# Tuning a nanobody against a bacterial ABM domain

Our starting design is a 119-residue nanobody, modelled against a bacterial ABM domain-containing protein, with its CDR3 loop lying along a target strand and against a neighbouring helix. Every structure and binding effect here is computed, and none is measured.

Target sequence: MECFIFARFHARRGNESAVARALLEVVAPSREEPGCLSIHAFRSTRDPQLFYIHSRWKDEAAFENHAGLPHTVRFVGRVETLIDHPLEVTRAERIG

Starting nanobody: QVQLAETGGGLVQPGGARTLSCAASESITSITRIGWYRQAPGKPRELVAEIARRGRINYGDSLKGRFTISRDNAANTVNLQMNNLAPEDTALYYCNAKQWAGDRYLIYWGQGTQVTVSS

In silico complex, binder last:
Amino acid sequence: MECFIFARFHARRGNESAVARALLEVVAPSREEPGCLSIHAFRSTRDPQLFYIHSRWKDEAAFENHAGLPHTVRFVGRVETLIDHPLEVTRAERIG
Amino acid sequence: QVQLAETGGGLVQPGGARTLSCAASESITSITRIGWYRQAPGKPRELVAEIARRGRINYGDSLKGRFTISRDNAANTVNLQMNNLAPEDTALYYCNAKQWAGDRYLIYWGQGTQVTVSS
């Protein structure tokens, strides 16, 4: 069963560009993972500090594997120094 | 909430060996992924080794072959056997657990245990 993940990042003021770069650097290799169906990074149109990743995975195990891969671990370590709210990672189901 | 406690750090000679142990407050067989990270001064935190609930193991790129991770279900610990230690292995070693809590994917860290390889 496909696994849909929403991640939310709130950049500390002044770190907006660094967060955007970190997001771009992680989505490219993530997209190459066999279990990744899609992954995209987003910035809020009205709040320059607010960013998101939406990703789709073959199944829950594919997401769990992704969370442990070197590019993901480096990304999380980097972005945690740049944000001012705890990173939120939530699984959801599609309703439309 | 998962609590993690590391033991086994200390001073070791170059070429020596050491076993680190991480005790978890929940059954390690129910934790989605559990393992070890390390951080040397001035460097980013990096994966050392991690074992998934179903047994799959991931090692950090630079550590393959010298370090072995294992689970001890009876002791409810995850252990890191480190062999042929070198000064570049000097770091604060953290236990890490990743767990689904409902629809949230949560990450827990221990306080860390220092391993120092004398030069």

Numbering is sequential along each chain, with no antibody scheme. In CDR3, D103 and Y105 pair backbone to backbone with the target's R91 and V89, while W100 rests against target E60, F63 and R91. From CDR1, T32 touches target E64, and from CDR2, R56 hydrogen-bonds to target N65.

Each candidate mutates the nanobody and is compared with the working design, the best so far.

## 1. Positions 32, 100 and 103

We begin with T to N at position 32, W to Y at 100 and D to F at 103. T32 and W100 both meet target E64, and D103 lies against target T90.

The combination is predicted to be severely damaging. No reliable pose emerges, so we cannot tell which mutation is responsible.

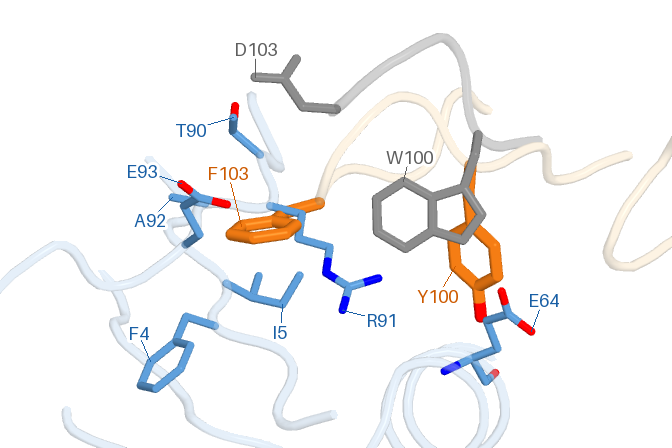
D to F at 103 and W to Y at 100, overlaid on the earlier pose near target E64, T90 and R91, with old side chains gray, new ones orange and target residues blue. Dashes in these pictures mark polar contacts in a single prediction; the discussion ignores those that don't recur across predictions.

## 2. Positions 100, 104 and 105

Next come W to Y at position 100, R to Y at 104 and Y to H at 105. W100 and Y105 share target F63, while R104 hydrogen-bonds to target T90.

The prediction is again heavily damaging, with no settled complex. Shrinking both rings may leave F63 poorly covered.

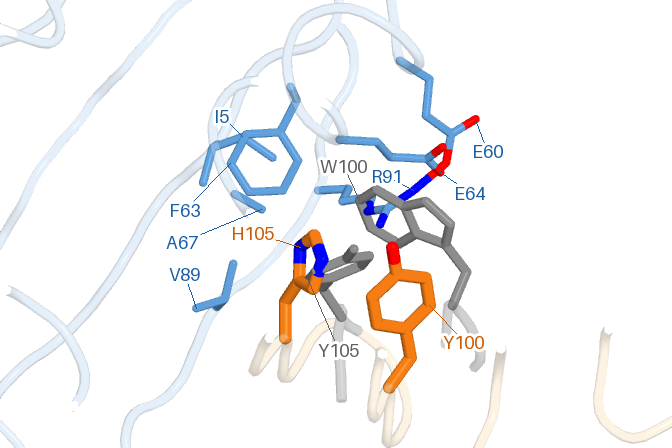
Y to H at 105 and W to Y at 100, beside target F63, E64 and V89.

## 3. Positions 32, 56 and 106

Now take T to S at position 32, R to K at 56 and L to Y at 106. T32 touches target E64, R56 bonds to target N65, and L106 has no regular partner.

These are predicted to be tolerated, with no real change, so we keep the starting design. S32 only grazes E64 and K56 lets go, but the nanobody's N58 picks up N65, perhaps compensating.

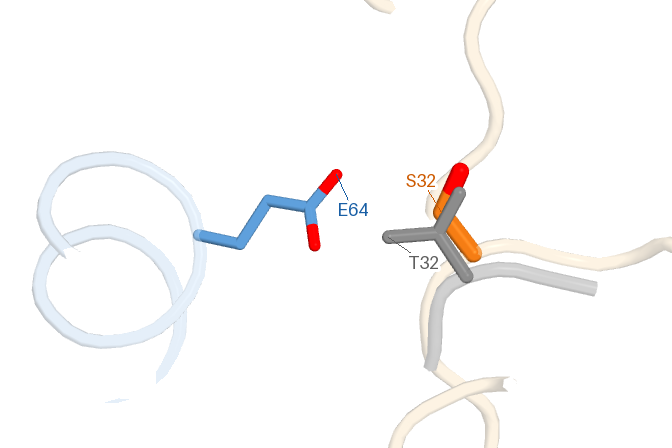
T to S at 32, beside target E64.

## 4. Positions 58, 103 and 105

Here we have N to L at position 58, D to S at 103 and Y to W at 105. N58 brushes target N65 and G68; the other two pair with the target strand.

This is predicted to be very damaging, and the nanobody finds no dependable placement. Tryptophan may be too bulky for the space between target F63, A67 and V89.

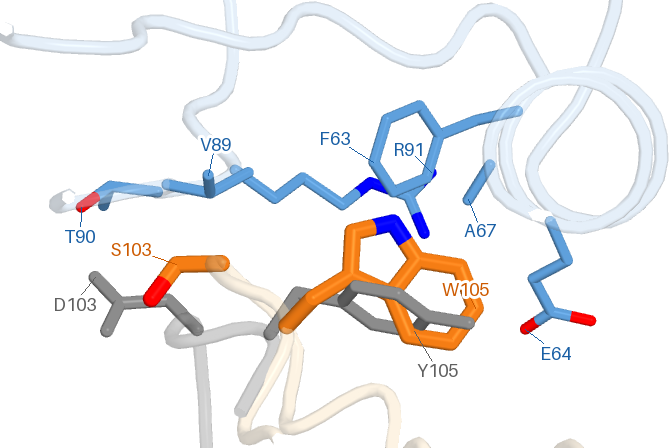
Y to W at 105 and D to S at 103, overlaid on the earlier pose near target F63, V89 and T90.

## 5. Positions 104 and 105

Consider R to Q at position 104 and Y to F at 105. R104 bonds to target T90, and Y105 nestles against target F63, A67 and V89.

The pair is predicted to be advantageous and enters the working design. Both residues keep those contacts, and the backbone of the nanobody's G102 gains a hydrogen bond to target R91. Dropping a hydroxyl may suit this nonpolar patch, and dropping a positive charge may help near R91.

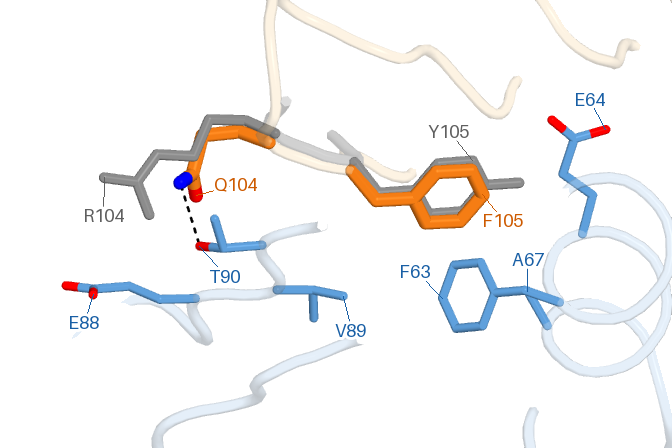
Y to F at 105 and R to Q at 104, with target F63, A67, V89 and T90.

## 6. Positions 98, 103 and 104

This candidate carries K to T at position 98, D to Q at 103 and Q to Y at 104. K98 leans on target A67, D103 on target T90 and R91, and Q104 bonds to T90.

Together they are predicted to be strongly damaging. With no trustworthy pose, the contacts offer no explanation.

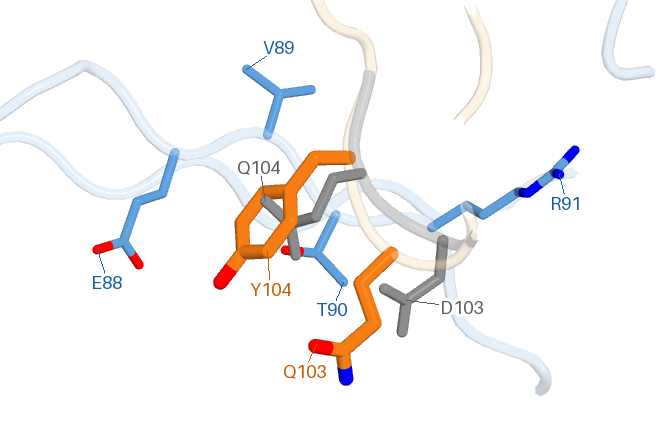
D to Q at 103 and Q to Y at 104, overlaid on the earlier pose near target T90 and R91.

## 7. Positions 33, 58 and 100

We turn to R to F at position 33, N to R at 58 and W to E at 100. R33 and W100 both contact target E64, while N58 skims target N65.

The predicted effect is severely damaging, and the pose becomes uncertain. Removing a positive charge and adding a negative one probably suits the acidic E60 and E64 of the target poorly.

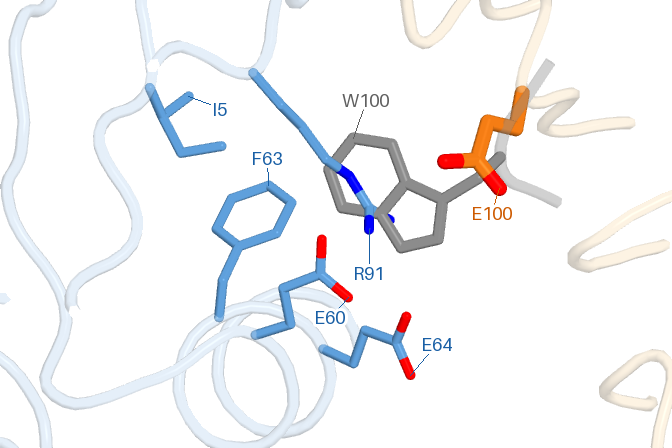
W to E at 100, among target E60, F63, E64 and R91.

## 8. Positions 58, 98 and 107

Now try N to K at position 58, K to R at 98 and I to M at 107. N58 hardly reaches target N65, K98 touches target A67, and I107 has no lasting contact.

This set is predicted to be advantageous, and we carry all three forward. K58 hydrogen-bonds to N65, R98 adds a bond to the backbone of target E64, and M107 joins it against A67. Framework Y37 also bonds to the backbone of target G68. Longer side chains seem to reach the helix better, though the credit is shared.

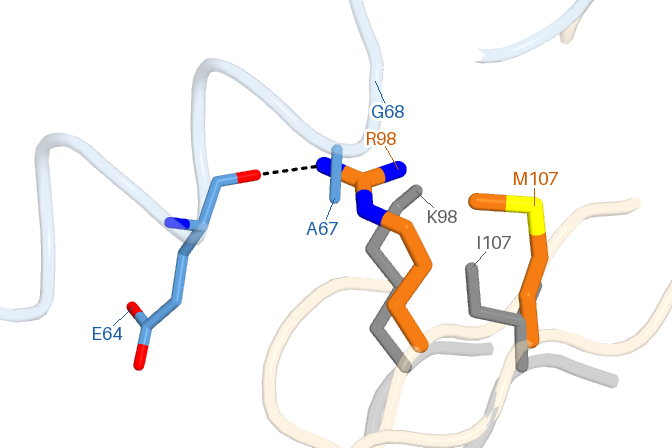
K to R at 98 and I to M at 107, with target E64, A67 and G68.

## 9. Positions 98, 102 and 105

The mutations are R to L at position 98, G to R at 102 and F to R at 105. R98 holds the target's E64 backbone, G102 bonds to target R91, and F105 covers target F63, A67 and V89.

They are predicted to be highly damaging, leaving no clear binding mode. Arginines beside R91 and on a nonpolar patch are both plausible liabilities.

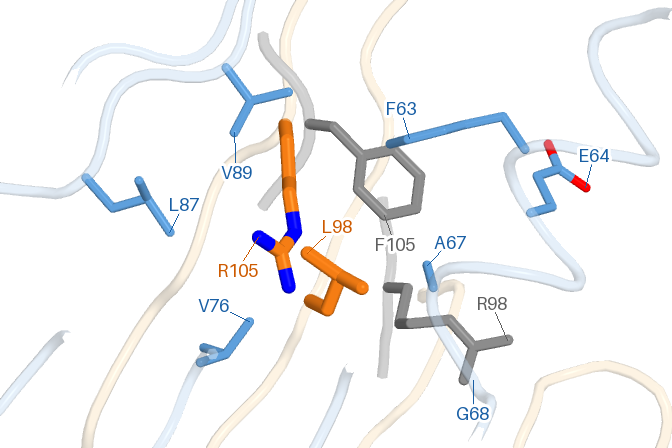
F to R at 105 and R to L at 98, near target F63, E64, A67 and V89.

## 10. Positions 98, 102 and 103

Next are R to W at position 98, G to L at 102 and D to N at 103. R98 contacts target E64 and A67; the other two bond to target R91 through their backbones.

Here the prediction is strongly damaging. N103 keeps its backbone pairing, but W98 merely touches E64, L102 disengages, and the nanobody's Q104 loses its bond to target T90. The loop may need glycine's flexibility to sit properly.

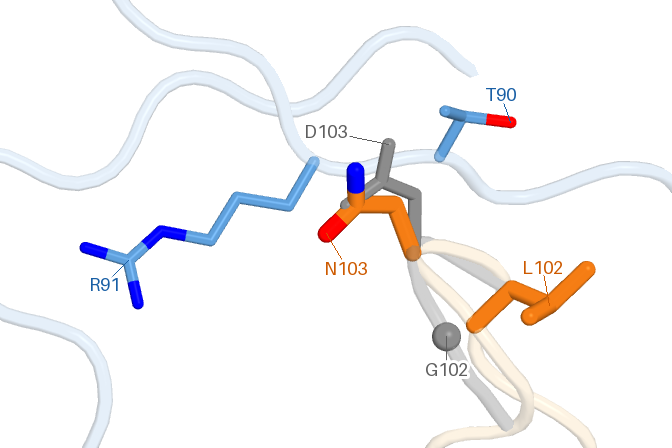
D to N at 103 and G to L at 102, beside target T90 and R91.

## 11. Positions 33 and 100

Take R to F at position 33 with W to Q at 100. R33 lies against target E64, and W100 bonds to it while covering target F63 and R91.

This pair is predicted to be severely damaging, with no convincing pose. Glutamine can donate a hydrogen bond, but probably cannot replace the broad tryptophan ring.

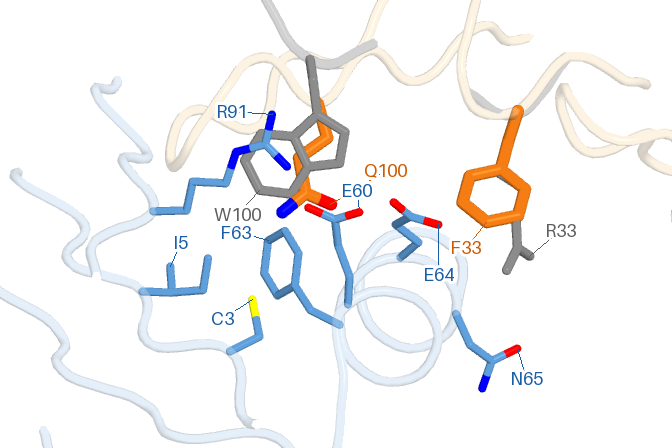
W to Q at 100 and R to F at 33, overlaid on the earlier pose near target F63, E64 and R91.

## 12. Positions 100 and 104

What about W to F at position 100, with Q to R at 104? The old residues hydrogen-bond to target E64 and T90, respectively.

The result is predicted to be very damaging. F100 fits against target I5, E60, F63 and R91, but lacks the ring NH to bond with E64, and R104 only brushes target V89 and T90. Nonpolar contact alone seems not to repay the lost bonds.

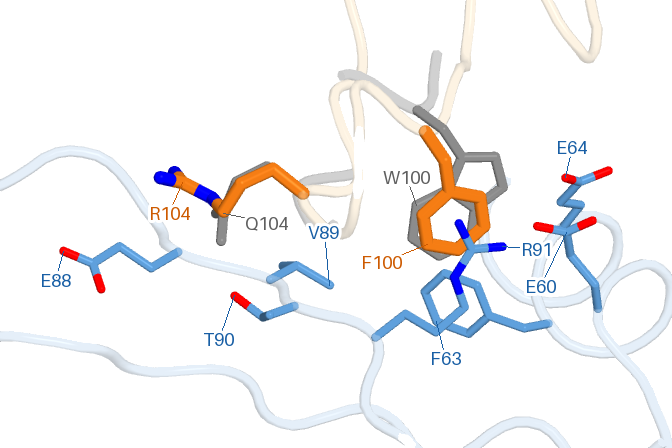
W to F at 100 and Q to R at 104, with target F63, E64, T90 and R91.

## 13. Positions 58, 104 and 105

This candidate has K to S at position 58, Q to S at 104 and F to V at 105. These residues meet target N65, T90 and the patch around F63, respectively.

Heavily damaging is the prediction, and no pose is well supported. All three replacements are shorter and may fall short of their partners.

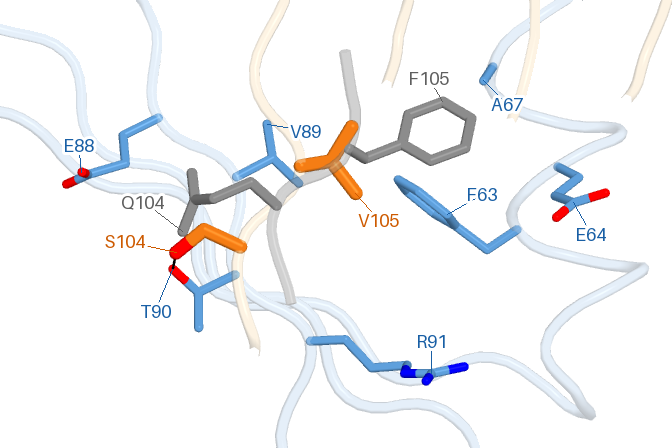
F to V at 105 and Q to S at 104, near target F63, V89 and T90.

## 14. Positions 98, 103 and 105

Now we make R to Y at position 98, D to Y at 103 and F to L at 105. R98 and F105 share target A67, and D103 pairs with target R91.

These are predicted to be severely damaging, with the placement unresolved. Leucine stays nonpolar but may not replace a flat ring, though either tyrosine could equally be responsible.

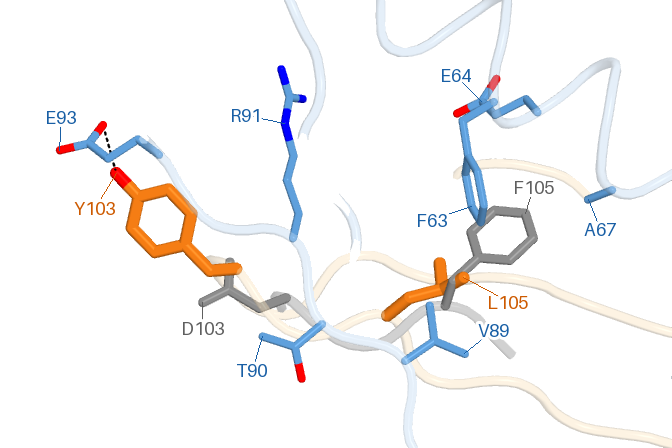
F to L at 105 and D to Y at 103, near target F63, V89 and R91.

## 15. Positions 32, 99 and 106

Here come T to S at position 32, Q to L at 99 and L to Y at 106. T32 touches target E64; the others have no consistent target partner.

The trio is predicted to be advantageous and joins the working design. S32 grazes E64, and L99 and Y106 stay off the target. However, the nanobody's R33 now forms a salt bridge with E64, and its Q104 settles against target T90. The benefit may be indirect, through loop shape. Candidate 3 shared two of these mutations, but on another background, so L99 cannot be singled out.

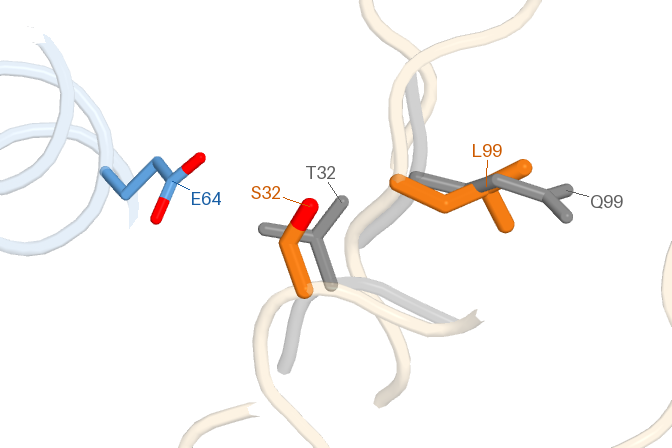
T to S at 32 and Q to L at 99, with target E64.

## 16. Positions 32, 98 and 105

Consider S to R at position 32, R to Y at 98 and F to Y at 105. S32 skims target E64, R98 bonds to its backbone, and F105 rests on target F63, A67 and V89.

The combination is predicted to be strongly damaging. Y105 keeps those contacts, and R32 forms salt bridges with target E60 and E64. But Y98 loses the backbone bond, and the nanobody's R33 loses its salt bridge and its bond to the target's A61 backbone. The new arginine may simply compete with its neighbour.

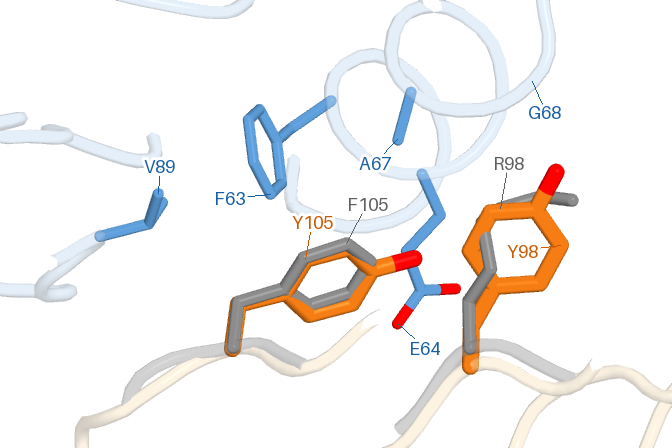
F to Y at 105 and R to Y at 98, near target F63, E64, A67 and V89.

## 17. Positions 33 and 58

We pair R to W at position 33 with K to A at 58. R33 holds target A61 and E64, and K58 bonds to target N65.

This is predicted to be highly damaging. W33 bonds to the E64 backbone and lies on target A67 and G68, while A58 touches nothing steadily. The nanobody's R98 and Y37 lose their bonds to the helix backbone, possibly crowded out by tryptophan. A new salt bridge from its R53 to E64 apparently does not compensate.

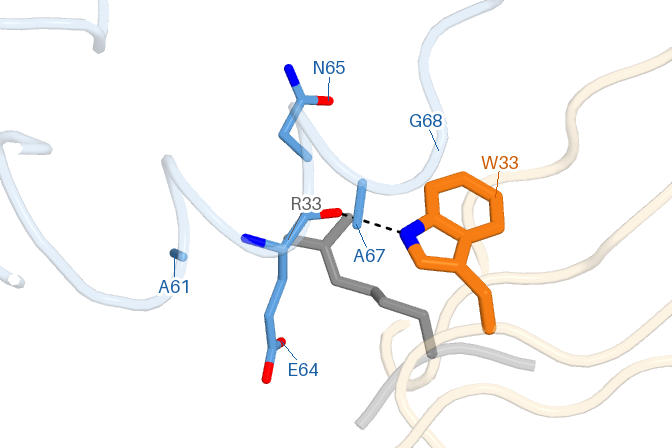
R to W at 33, along target A61, E64, A67 and G68.

## 18. Positions 32 and 33

Next is S to Y at position 32 with R to Y at 33. S32 just reaches target E64, where R33 makes its salt bridge.

The predicted effect is very damaging. Both tyrosines lean on E64, but the salt bridge and the bond to target A61 disappear, and the nanobody's W100 leaves target E60. Neutral rings appear to be poor substitutes for arginine here.

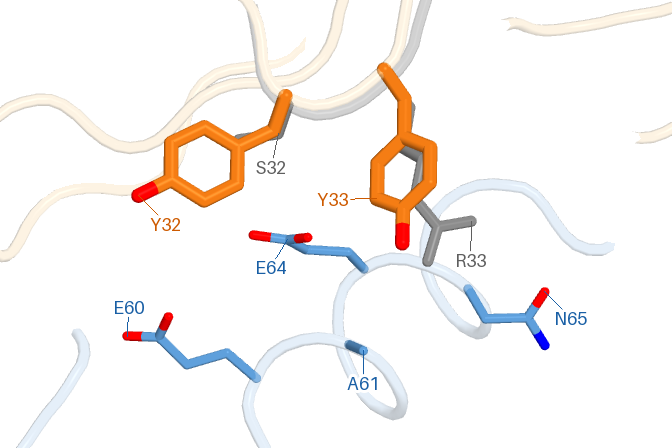
R to Y at 33 and S to Y at 32, beside target E60, A61 and E64.

## 19. Positions 100 and 103

Take W to F at position 100 and D to E at 103. W100 bonds to target E64, and D103 touches target T90 while pairing with R91.

The pair is predicted to be damaging, though more moderately. E103 keeps the backbone pairing and adds a salt bridge to R91, and the nanobody's S32 bonds to E64. These gains may partly offset F100's missing bond to E64.

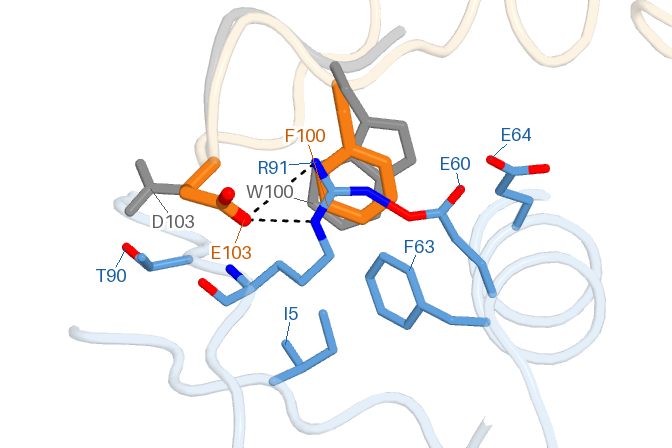
W to F at 100 and D to E at 103, with target F63, E64, T90 and R91.

## What this target wants

The best design is candidate 15, which also carries the mutations of candidates 5 and 8. It has a confidently modelled interface and is predicted to be far better than the start.

Final nanobody: QVQLAETGGGLVQPGGARTLSCAASESITSISRIGWYRQAPGKPRELVAEIARRGRIKYGDSLKGRFTISRDNAANTVNLQMNNLAPEDTALYYCNARLWAGDQFYMYWGQGTQVTVSS

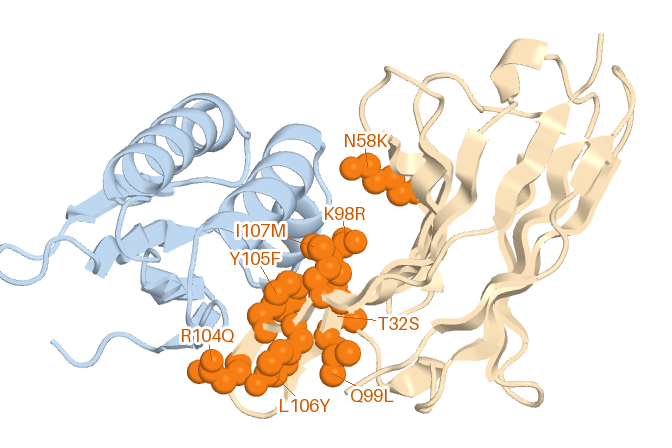
The final complex, target pale blue and nanobody pale orange, with side chains that differ from the start as orange spheres.

Since mutations always came in groups, preferences at single positions are inferences. Along the target strand, the predictions favor backbone bonds from nanobody positions 102, 103 and 105, with glycine at 102, aspartate at 103, and glutamine at 104 facing target T90. Around target F63, they favor two rings: phenylalanine at 105, and tryptophan at 100, which also bonds to target E64.

Along the helix, they favor long hydrogen-bond donors: arginine at 33 for target A61 and E64, arginine at 98 for the E64 backbone, and lysine at 58 for target N65. A small residue at 32 appears to leave them room. The nanobody's M107, Y37 and W109 complete the interface against target A67, G68 and V73.

The predictions argue against replacing W100, putting aromatic rings at 33 or 98, adding bulk at 32 or 102, and giving 105 a larger, smaller or charged side chain. Above all, they favor new contacts that leave the existing hydrogen bonds intact.